# A nanobody against a carrier domain

The target is a carrier domain-containing protein from Gammaproteobacteria, and the sequence used may be just one domain of it. The site is a largely nonpolar helical surface bordered by loops and acidic residues.

Target sequence: MCFKAGNDELDTVKNLMLMALRAAIAQALDVEMDELEPEQRLVEDLAMDADKRAELVELIADTFDGLTLDLDALETIGQIYEAVVLEEFRDLEAQAAATGELAA

Starting nanobody: QVQLVESGGGLVQAGGSLRLSCAASGYTGRFKIEGWFRQAPGKEREGVAAMIISTGTTLYADSVKGRFTISRDKGKNTVYLQMDSLKPEDTATYYCAAARFRGGIGSALQWGQGTQVTVSS

In silico complex, binder last:
Amino acid sequence: MCFKAGNDELDTVKNLMLMALRAAIAQALDVEMDELEPEQRLVEDLAMDADKRAELVELIADTFDGLTLDLDALETIGQIYEAVVLEEFRDLEAQAAATGELAA
Amino acid sequence: QVQLVESGGGLVQAGGSLRLSCAASGYTGRFKIEGWFRQAPGKEREGVAAMIISTGTTLYADSVKGRFTISRDKGKNTVYLQMDSLKPEDTATYYCAAARFRGGIGSALQWGQGTQVTVSS
Repeated sequence: MCFKAGNDELDTVKNLMLMALRAAIAQALDVEMDELEPEQRLVEDLAMDADKRAELVELIADTFDGLTLDLDALETIGQIYEAVVLEEFRDLEAQAAATGELAA
Repeated sequence: QVQLVESGGGLVQAGGSLRLSCAASGYTGRFKIEGWFRQAPGKEREGVAAMIISTGTTLYADSVKGRFTISRDKGKNTVYLQMDSLKPEDTATYYCAAARFRGGIGSALQWGQGTQVTVSS
């Protein structure tokens, strides 16, 4: 497993966020983090059942401070990644714009 | 506000050990990842070790696996990096880092000031 600082602070946060998300998925679905691939389907490939789904929902909420995803609307690992990244980066971009010179 | 303060750096001979500490002051309940990065002169900052708070998962750079151990004392709000079998290529400034998500303005990633580790042959 490889983890790196990104090219700037936003990239670093994104990388850390994805590592935390992979850890949550791995724990909930009882798989190893390095076995996760974006194309894998939660039900068909990773055998997510109702108990595992509930644990994943709880771990995502714990990890991302109450973030609630509609897992019924998501089919693959990659879709989870996109949904979480979109929510977290949208909040960061909105906050940066509200404080003015975010590039400074 | 939260401050992260590293300690425990210094000069050590190759093969030796150091234990870095990162003490957090202030409210830390929103941190979801705590860990260590390092940067040597002329190189990019790289991740060394991290702990995912929600799962207890520990992560290590390949270059330090089996030699470094991250641990956390929850009661003291302190994260440790035990560094054994140190090599000259471990020489760097080591930074404690903590991340939270969906946090307030300008606070997704918090860094410490850094502590120098120098490994002589």

All structures and binding outcomes here are computed predictions, and none has been measured experimentally. Numbering runs sequentially along each chain, without an antibody scheme. Mutations are always in the binder, and each mutant is built on and compared with the best design so far.

## CDR2 and CDR3 along the helices

What does Thr57Ile + Gly106Phe do? Thr57 in CDR2 rests on target Ala23, and Gly106 in CDR3 grazes target Gln95.

Result: Predicted binding is much weaker. No reliable pose emerges, so neither mutation can be singled out.

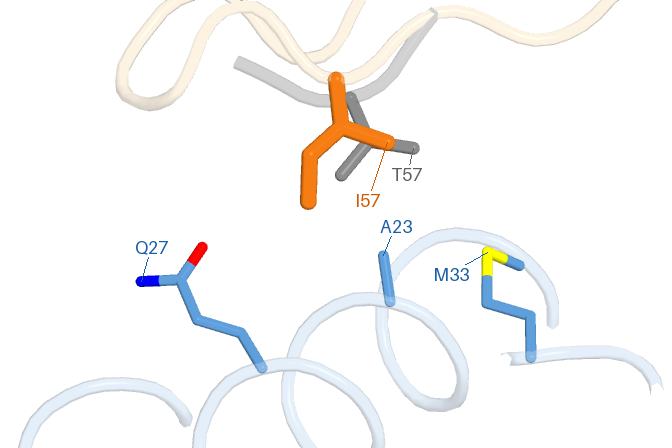
Thr57Ile overlaid on the earlier pose near target Ala23, Gln27 and Met33, with the old side chain gray, the new one orange and target residues blue. Here and below, any dashes link polar atoms that lie close in one sampled model; the description keeps to bonds found in a majority of the models.

How does Ala99Ile fare? Ala99 in CDR3 only just reaches target Leu16.

Result: Predicted binding is essentially unchanged. Isoleucine packs against target Val13 and Leu16, so there seems to be room for it, though the added contact brings no clear benefit.

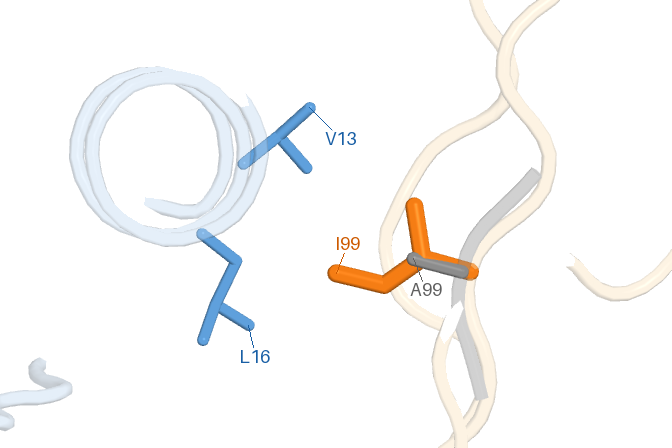
Ala99Ile beside target Val13 and Leu16.

What follows from Phe101Ile? This CDR3 ring lies against target Val13, Met17, Thr63 and Phe64.

Result: The modelled interaction gets weaker. Isoleucine keeps only Met17 and Phe64, and binder Arg102 loses its backbone hydrogen bond to target Glu88. The smaller side chain probably cannot span this nonpolar patch.

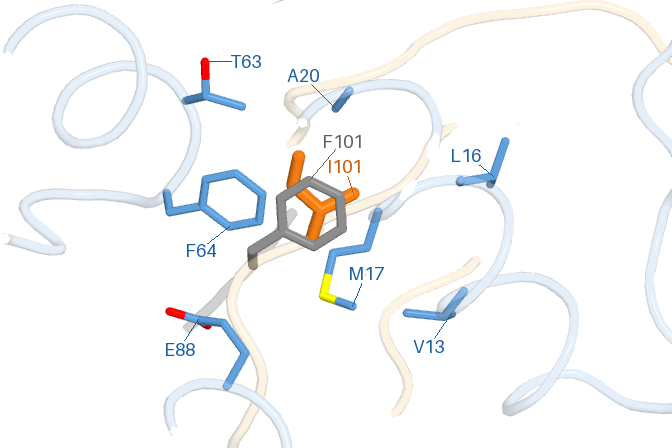
Phe101Ile among target Val13, Met17, Thr63 and Phe64.

What about Thr57Ser + Leu59Ser in CDR2? Thr57 touches target Ala23, while binder Leu59 covers target Met1, Phe3, Met19 and Met33.

Result: Predicted binding is weaker. Ser57 hydrogen-bonds to target Gln27, but Ser59 misses Met1 and Phe3, and binder Ser54 lets go of target Thr63. Lost nonpolar packing is a plausible cause, though the mutations are not separated.

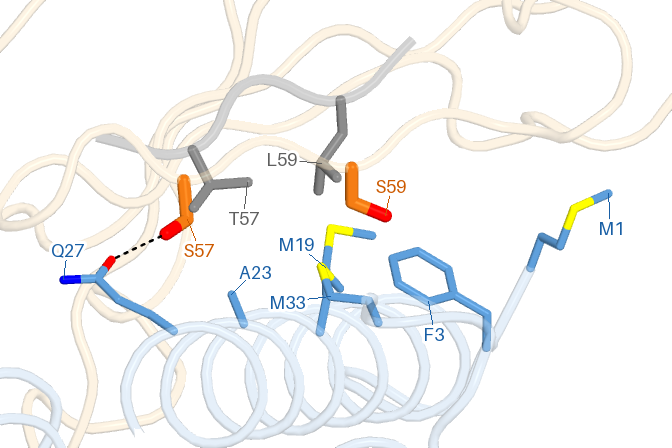
Thr57Ser + Leu59Ser near target Phe3, Met19, Gln27 and Met33.

What happens with Thr55His + Arg102Val? Thr55 in CDR2 meets target Ala23 and Gln27. Arg102 in CDR3 lies on target Phe64, bonds through its backbone to Glu88 and forms a salt bridge with Asp91.

Result: The modelled interaction gets much weaker. His55 touches target Leu59 instead, Val102 meets only target Asp65, and binder Ser54 loses target Thr63. Removing a positive charge from this acidic edge may hurt, but either mutation could be responsible.

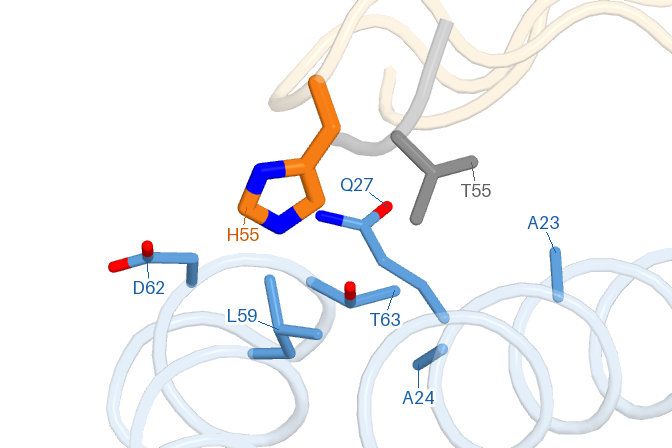
Thr55His near target Ala23, Gln27 and Leu59.

## The CDR3 loop

What does Ser107Pro do? Ser107 has no lasting contact with the target.

Result: Predicted binding is stronger, and this mutant becomes the best design so far. Proline packs against target Val13, Met17 and Phe89, while binder Gly104 gains backbone hydrogen bonds with target Glu87 and Asp91. The ring likely both covers nonpolar surface and steadies the loop.

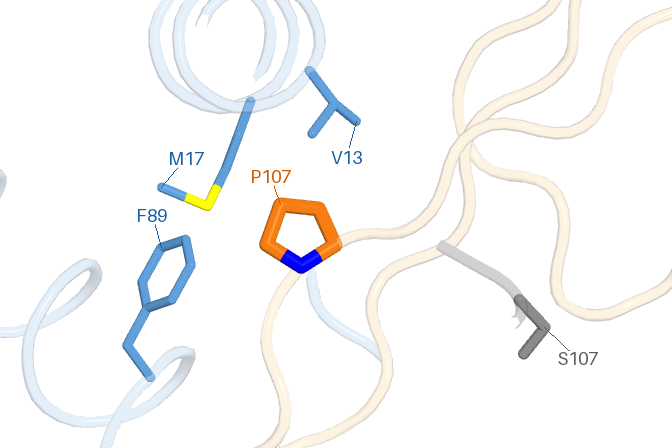
Ser107Pro by target Val13, Met17 and Phe89, with the old binder overlaid on the new pose.

How does Phe101Tyr compare? Phe101 now touches target Met17, Ala20, Thr63 and Phe64.

Result: Predicted binding is much weaker. Tyrosine keeps Met17 and Phe64 and reaches target Glu88, but loses Ala20 and Thr63. Binder Gly104 also loses its bonds to Glu87 and Asp91. The polar hydroxyl may fit this patch poorly and displace the loop.

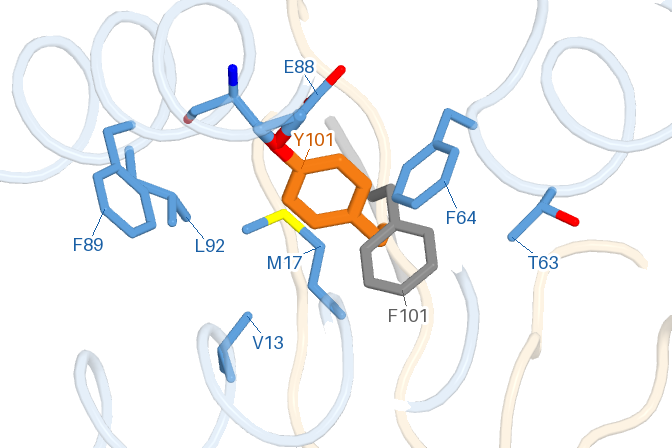
Phe101Tyr near target Met17, Thr63, Phe64 and Glu88.

## CDR2 and other contacts around the site

What comes of Ile52Leu? Ile52 in CDR2 sits against target Ala20.

Result: The modelled interaction gets weaker. Leucine still touches Ala20, but nearby binder Ser54 loses its hydrogen bond to target Thr63. Different branching may shift the loop even though side-chain size is the same.

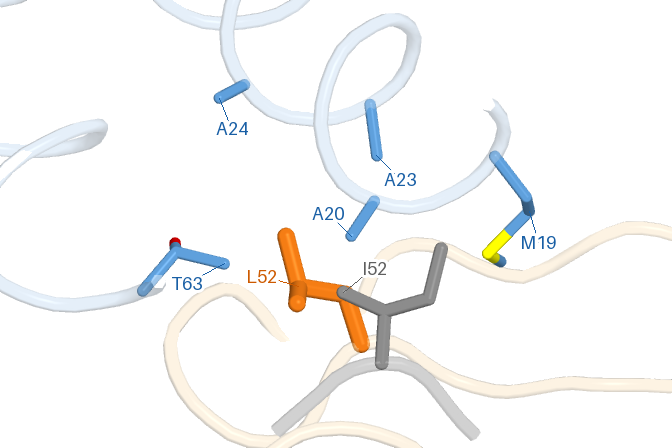
Ile52Leu near target Met19, Ala20 and Ala23.

What does Thr57Ile do alone? Thr57 still rests on target Ala23.

Result: Predicted binding is much weaker. Isoleucine adds contact with target Gln27, yet the hydrogen bonds from binder Lys32 to the target Asp62 backbone and from binder Ser54 to target Thr63 disappear. Ser54 bonds to that backbone instead, suggesting that the extra bulk nudges the binder out of place.

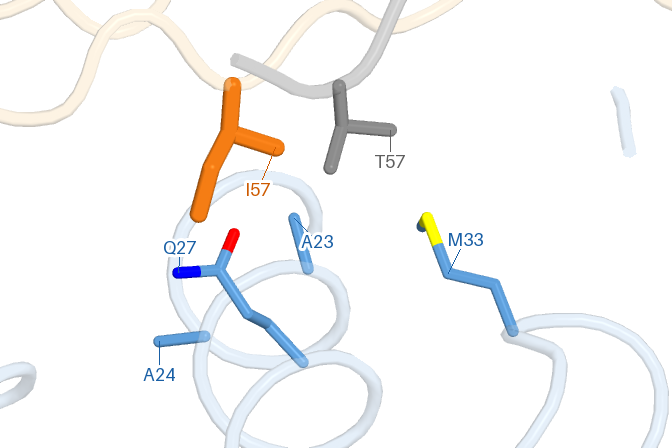
Thr57Ile beside target Ala23, Ala24, Gln27 and Met33.

How about Arg30His + Ser54Gln? Arg30 in CDR1 forms a salt bridge with target Asp65. Ser54 touches target Asp62 and hydrogen-bonds to Thr63.

Result: The modelled interaction gets weaker. His30 holds no steady contact, and Gln54 still touches Thr63 but bonds to the Asp62 backbone instead. Losing either original polar link could matter.

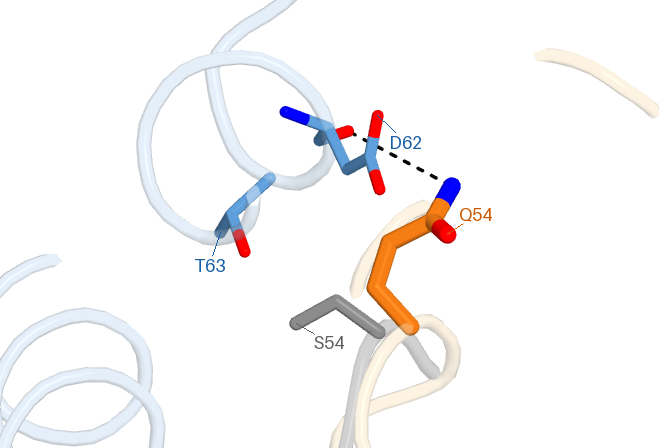
Ser54Gln beside target Asp62 and Thr63.

What happens with Thr55Gln + Leu109Asn? Thr55 meets target Ala23 and Gln27, and Leu109 in CDR3 covers target Glu9, Thr12 and Val13.

Result: Predicted binding is much weaker, and the pose is too uncertain to read contacts from. Asparagine may suit leucine's partly nonpolar seat poorly, but its effect cannot be separated from that of Gln55.

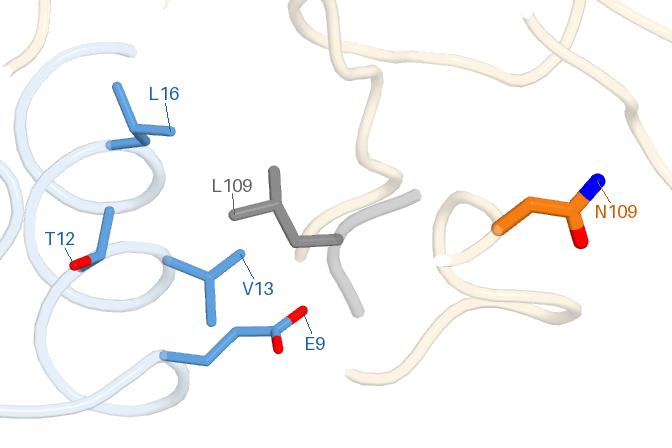
Leu109Asn overlaid on the earlier pose near target Glu9, Thr12, Val13 and Leu16.

What does Ser54Gln do by itself? Ser54 lies against target Asp62 and Thr63, hydrogen-bonding to the latter.

Result: The modelled interaction gets much weaker. Glutamine touches only Asp62. It is probably too long to make serine's close hydrogen bond to Thr63.

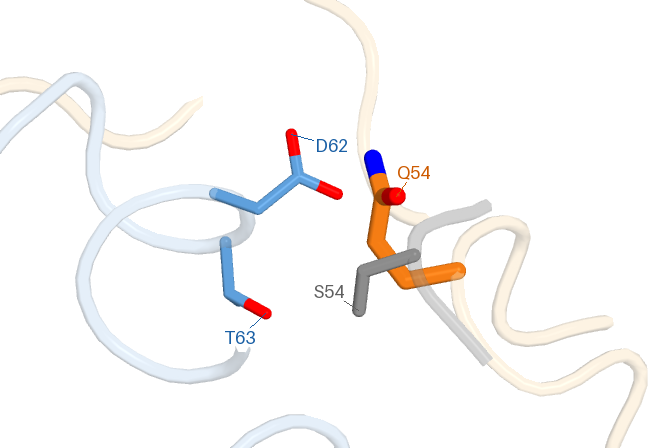
Ser54Gln alone, with target Asp62 and Thr63.

And Ala50Gly + Ser54Gln? Ala50 in CDR2 touches target Phe3, and Ser54 holds its bond to target Thr63.

Result: Predicted binding is weaker. Gly50 only grazes Phe3, and Gln54 again lacks the Thr63 bond. Binder Tyr60 gains a backbone hydrogen bond with Phe3, which may help explain why the drop is smaller than with Ser54Gln alone.

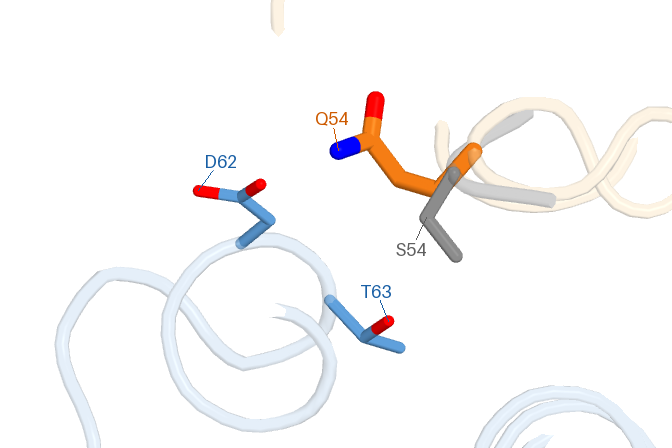
Ser54Gln from the Ala50Gly + Ser54Gln mutant, with target Asp62 and Thr63.

## CDR3 and CDR1

What does Ala99Ile + Gly103Arg do? Ala99 now brushes target Val13, and Gly103 lightly touches target Glu87, Glu88 and Asp91.

Result: The modelled interaction gets stronger, and both mutations enter the best design so far. Ile99 packs against target Val13 and Leu16. Arg103 hydrogen-bonds to the backbone of target Gly66 and lies on Leu67, bringing positive charge to an acidic region. Ala99Ile alone was neutral, which points toward arginine, but that comparison predates Pro107 and Gly103Arg is not tested alone.

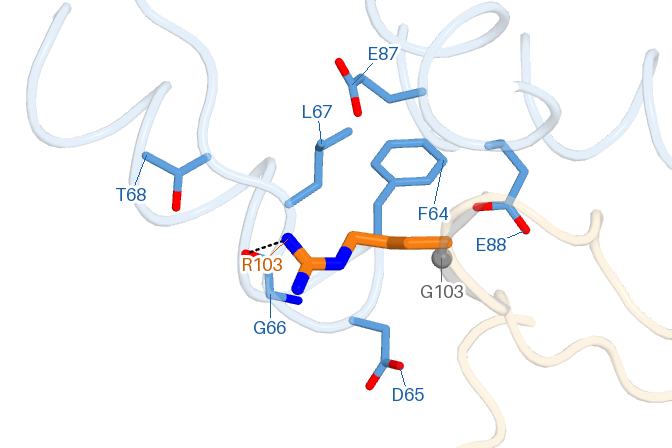
Gly103Arg near target Asp65, Gly66, Leu67, Glu87 and Glu88.

How does Leu109Asp fare? Leu109 lies against target Glu9 and Val13.

Result: Predicted binding is much weaker. Aspartate loses Val13 and puts a negative charge beside Glu9, while binder Arg103 and Gly104 shed hydrogen bonds. Repulsion and lost nonpolar contact probably both contribute.

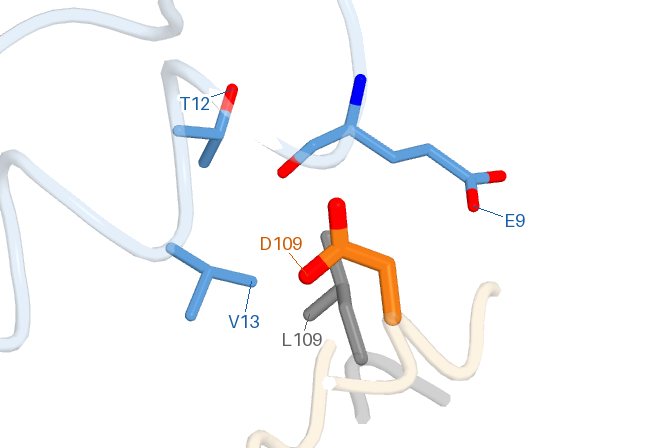
Leu109Asp beside target Glu9, Thr12 and Val13.

What follows from Gly104Phe? The Gly104 backbone hydrogen-bonds with the backbones of target Glu87, Glu88, Asp91 and Leu92.

Result: The modelled interaction gets weaker. Phe104 merely skims Asp91, and binder Arg102, Arg103 and Ile105 also lose hydrogen bonds. This close approach likely depends on glycine's small size and flexibility.

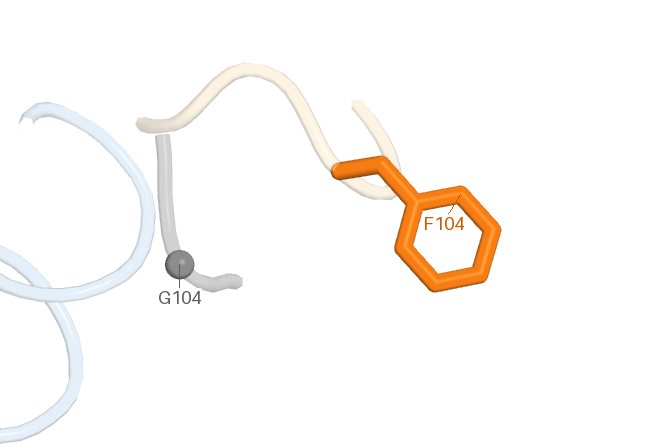
Gly104Phe, with the old binder overlaid on the new pose and no target residue near enough to draw.

What about Ile33Val? Ile33 in CDR1 packs against target Leu16 and Ala20.

Result: Predicted binding is stronger, making this the best design so far. Valine hardly touches either residue, so its own contacts do not explain the gain. Binder Phe101 regains target Ala20, and binder Arg103 forms a salt bridge with target Glu87. The shorter side chain may let CDR3 settle closer.

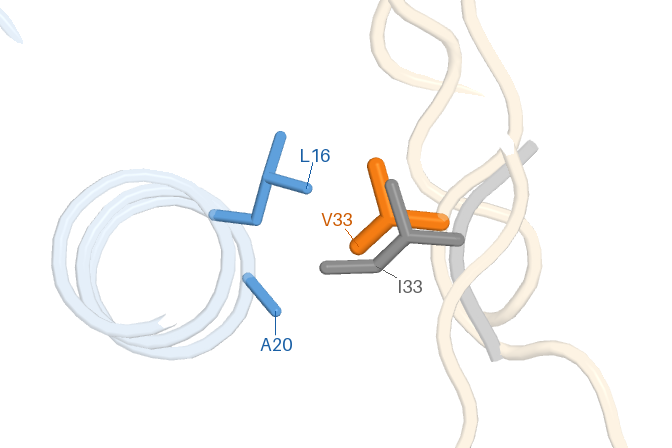
Ile33Val beside target Leu16 and Ala20.

What does Phe101Leu do? Phe101 now spans target Met17, Ala20, Thr63, Phe64 and Glu88.

Result: The modelled interaction gets weaker. Leucine touches only target Phe64 and Asp65, and binder Arg102 and Arg103 lose backbone hydrogen bonds. New CDR1 salt bridges do not compensate. Together with isoleucine and tyrosine, this suggests that the patch prefers a broad, fully nonpolar ring.

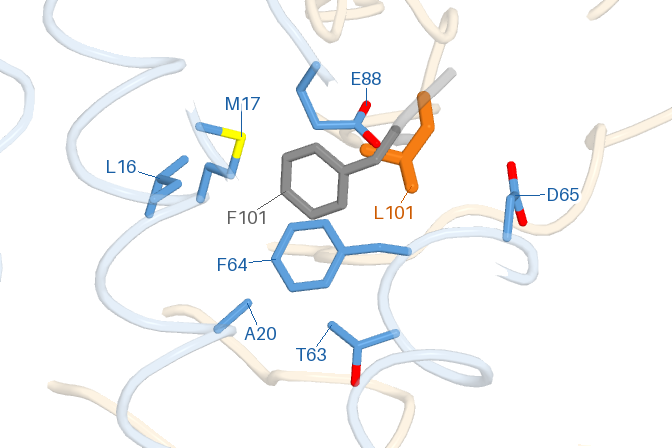
Phe101Leu near target Met17, Ala20, Thr63, Phe64 and Asp65.

## The whole interface

The best design overall carries Ile33Val + Ala99Ile + Gly103Arg + Ser107Pro. Its predicted binding is much stronger than that of the starting nanobody, and its interface is modelled with confidence.

Final nanobody: QVQLVESGGGLVQAGGSLRLSCAASGYTGRFKVEGWFRQAPGKEREGVAAMIISTGTTLYADSVKGRFTISRDKGKNTVYLQMDSLKPEDTATYYCAAIRFRRGIGPALQWGQGTQVTVSS

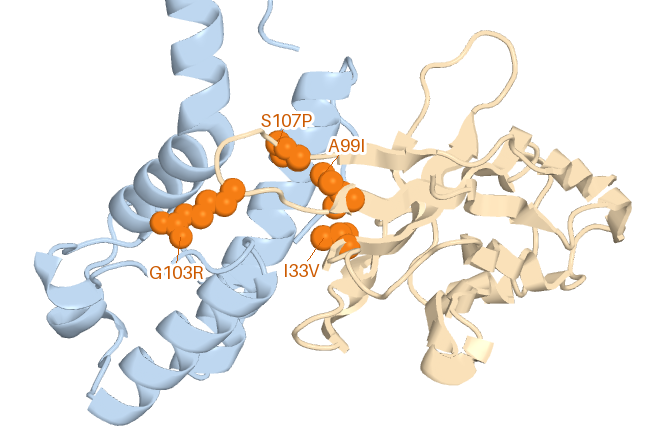
The final complex, with the target pale blue, the binder pale orange and the mutated side chains as orange spheres.

The predictions favor nonpolar side chains over target Val13, Met17, Ala20 and Phe64: binder Phe101 and Pro107, with Leu109 beside them, Ile99 tolerated, and the smaller valine at position 33. At the acidic edge, they favor Gly104 for backbone bonds around target Glu88, and a design with Arg103 reaching target Gly66 and Glu87.

In CDR2, they favor a short Ser54 bonded to target Thr63, with Ile52 and Thr57 along the helix bearing target Ala20 and Ala23. Evidence for keeping binder Thr55, Leu59 and Arg102 comes only from paired mutations.

The predictions disfavor bulkier residues at binder positions 54, 57 and 104, leucine at 52, a hydroxyl or smaller side chain at 101, and negative charge next to target Glu9. An added contact seems to help only when the surrounding packing and hydrogen bonds survive.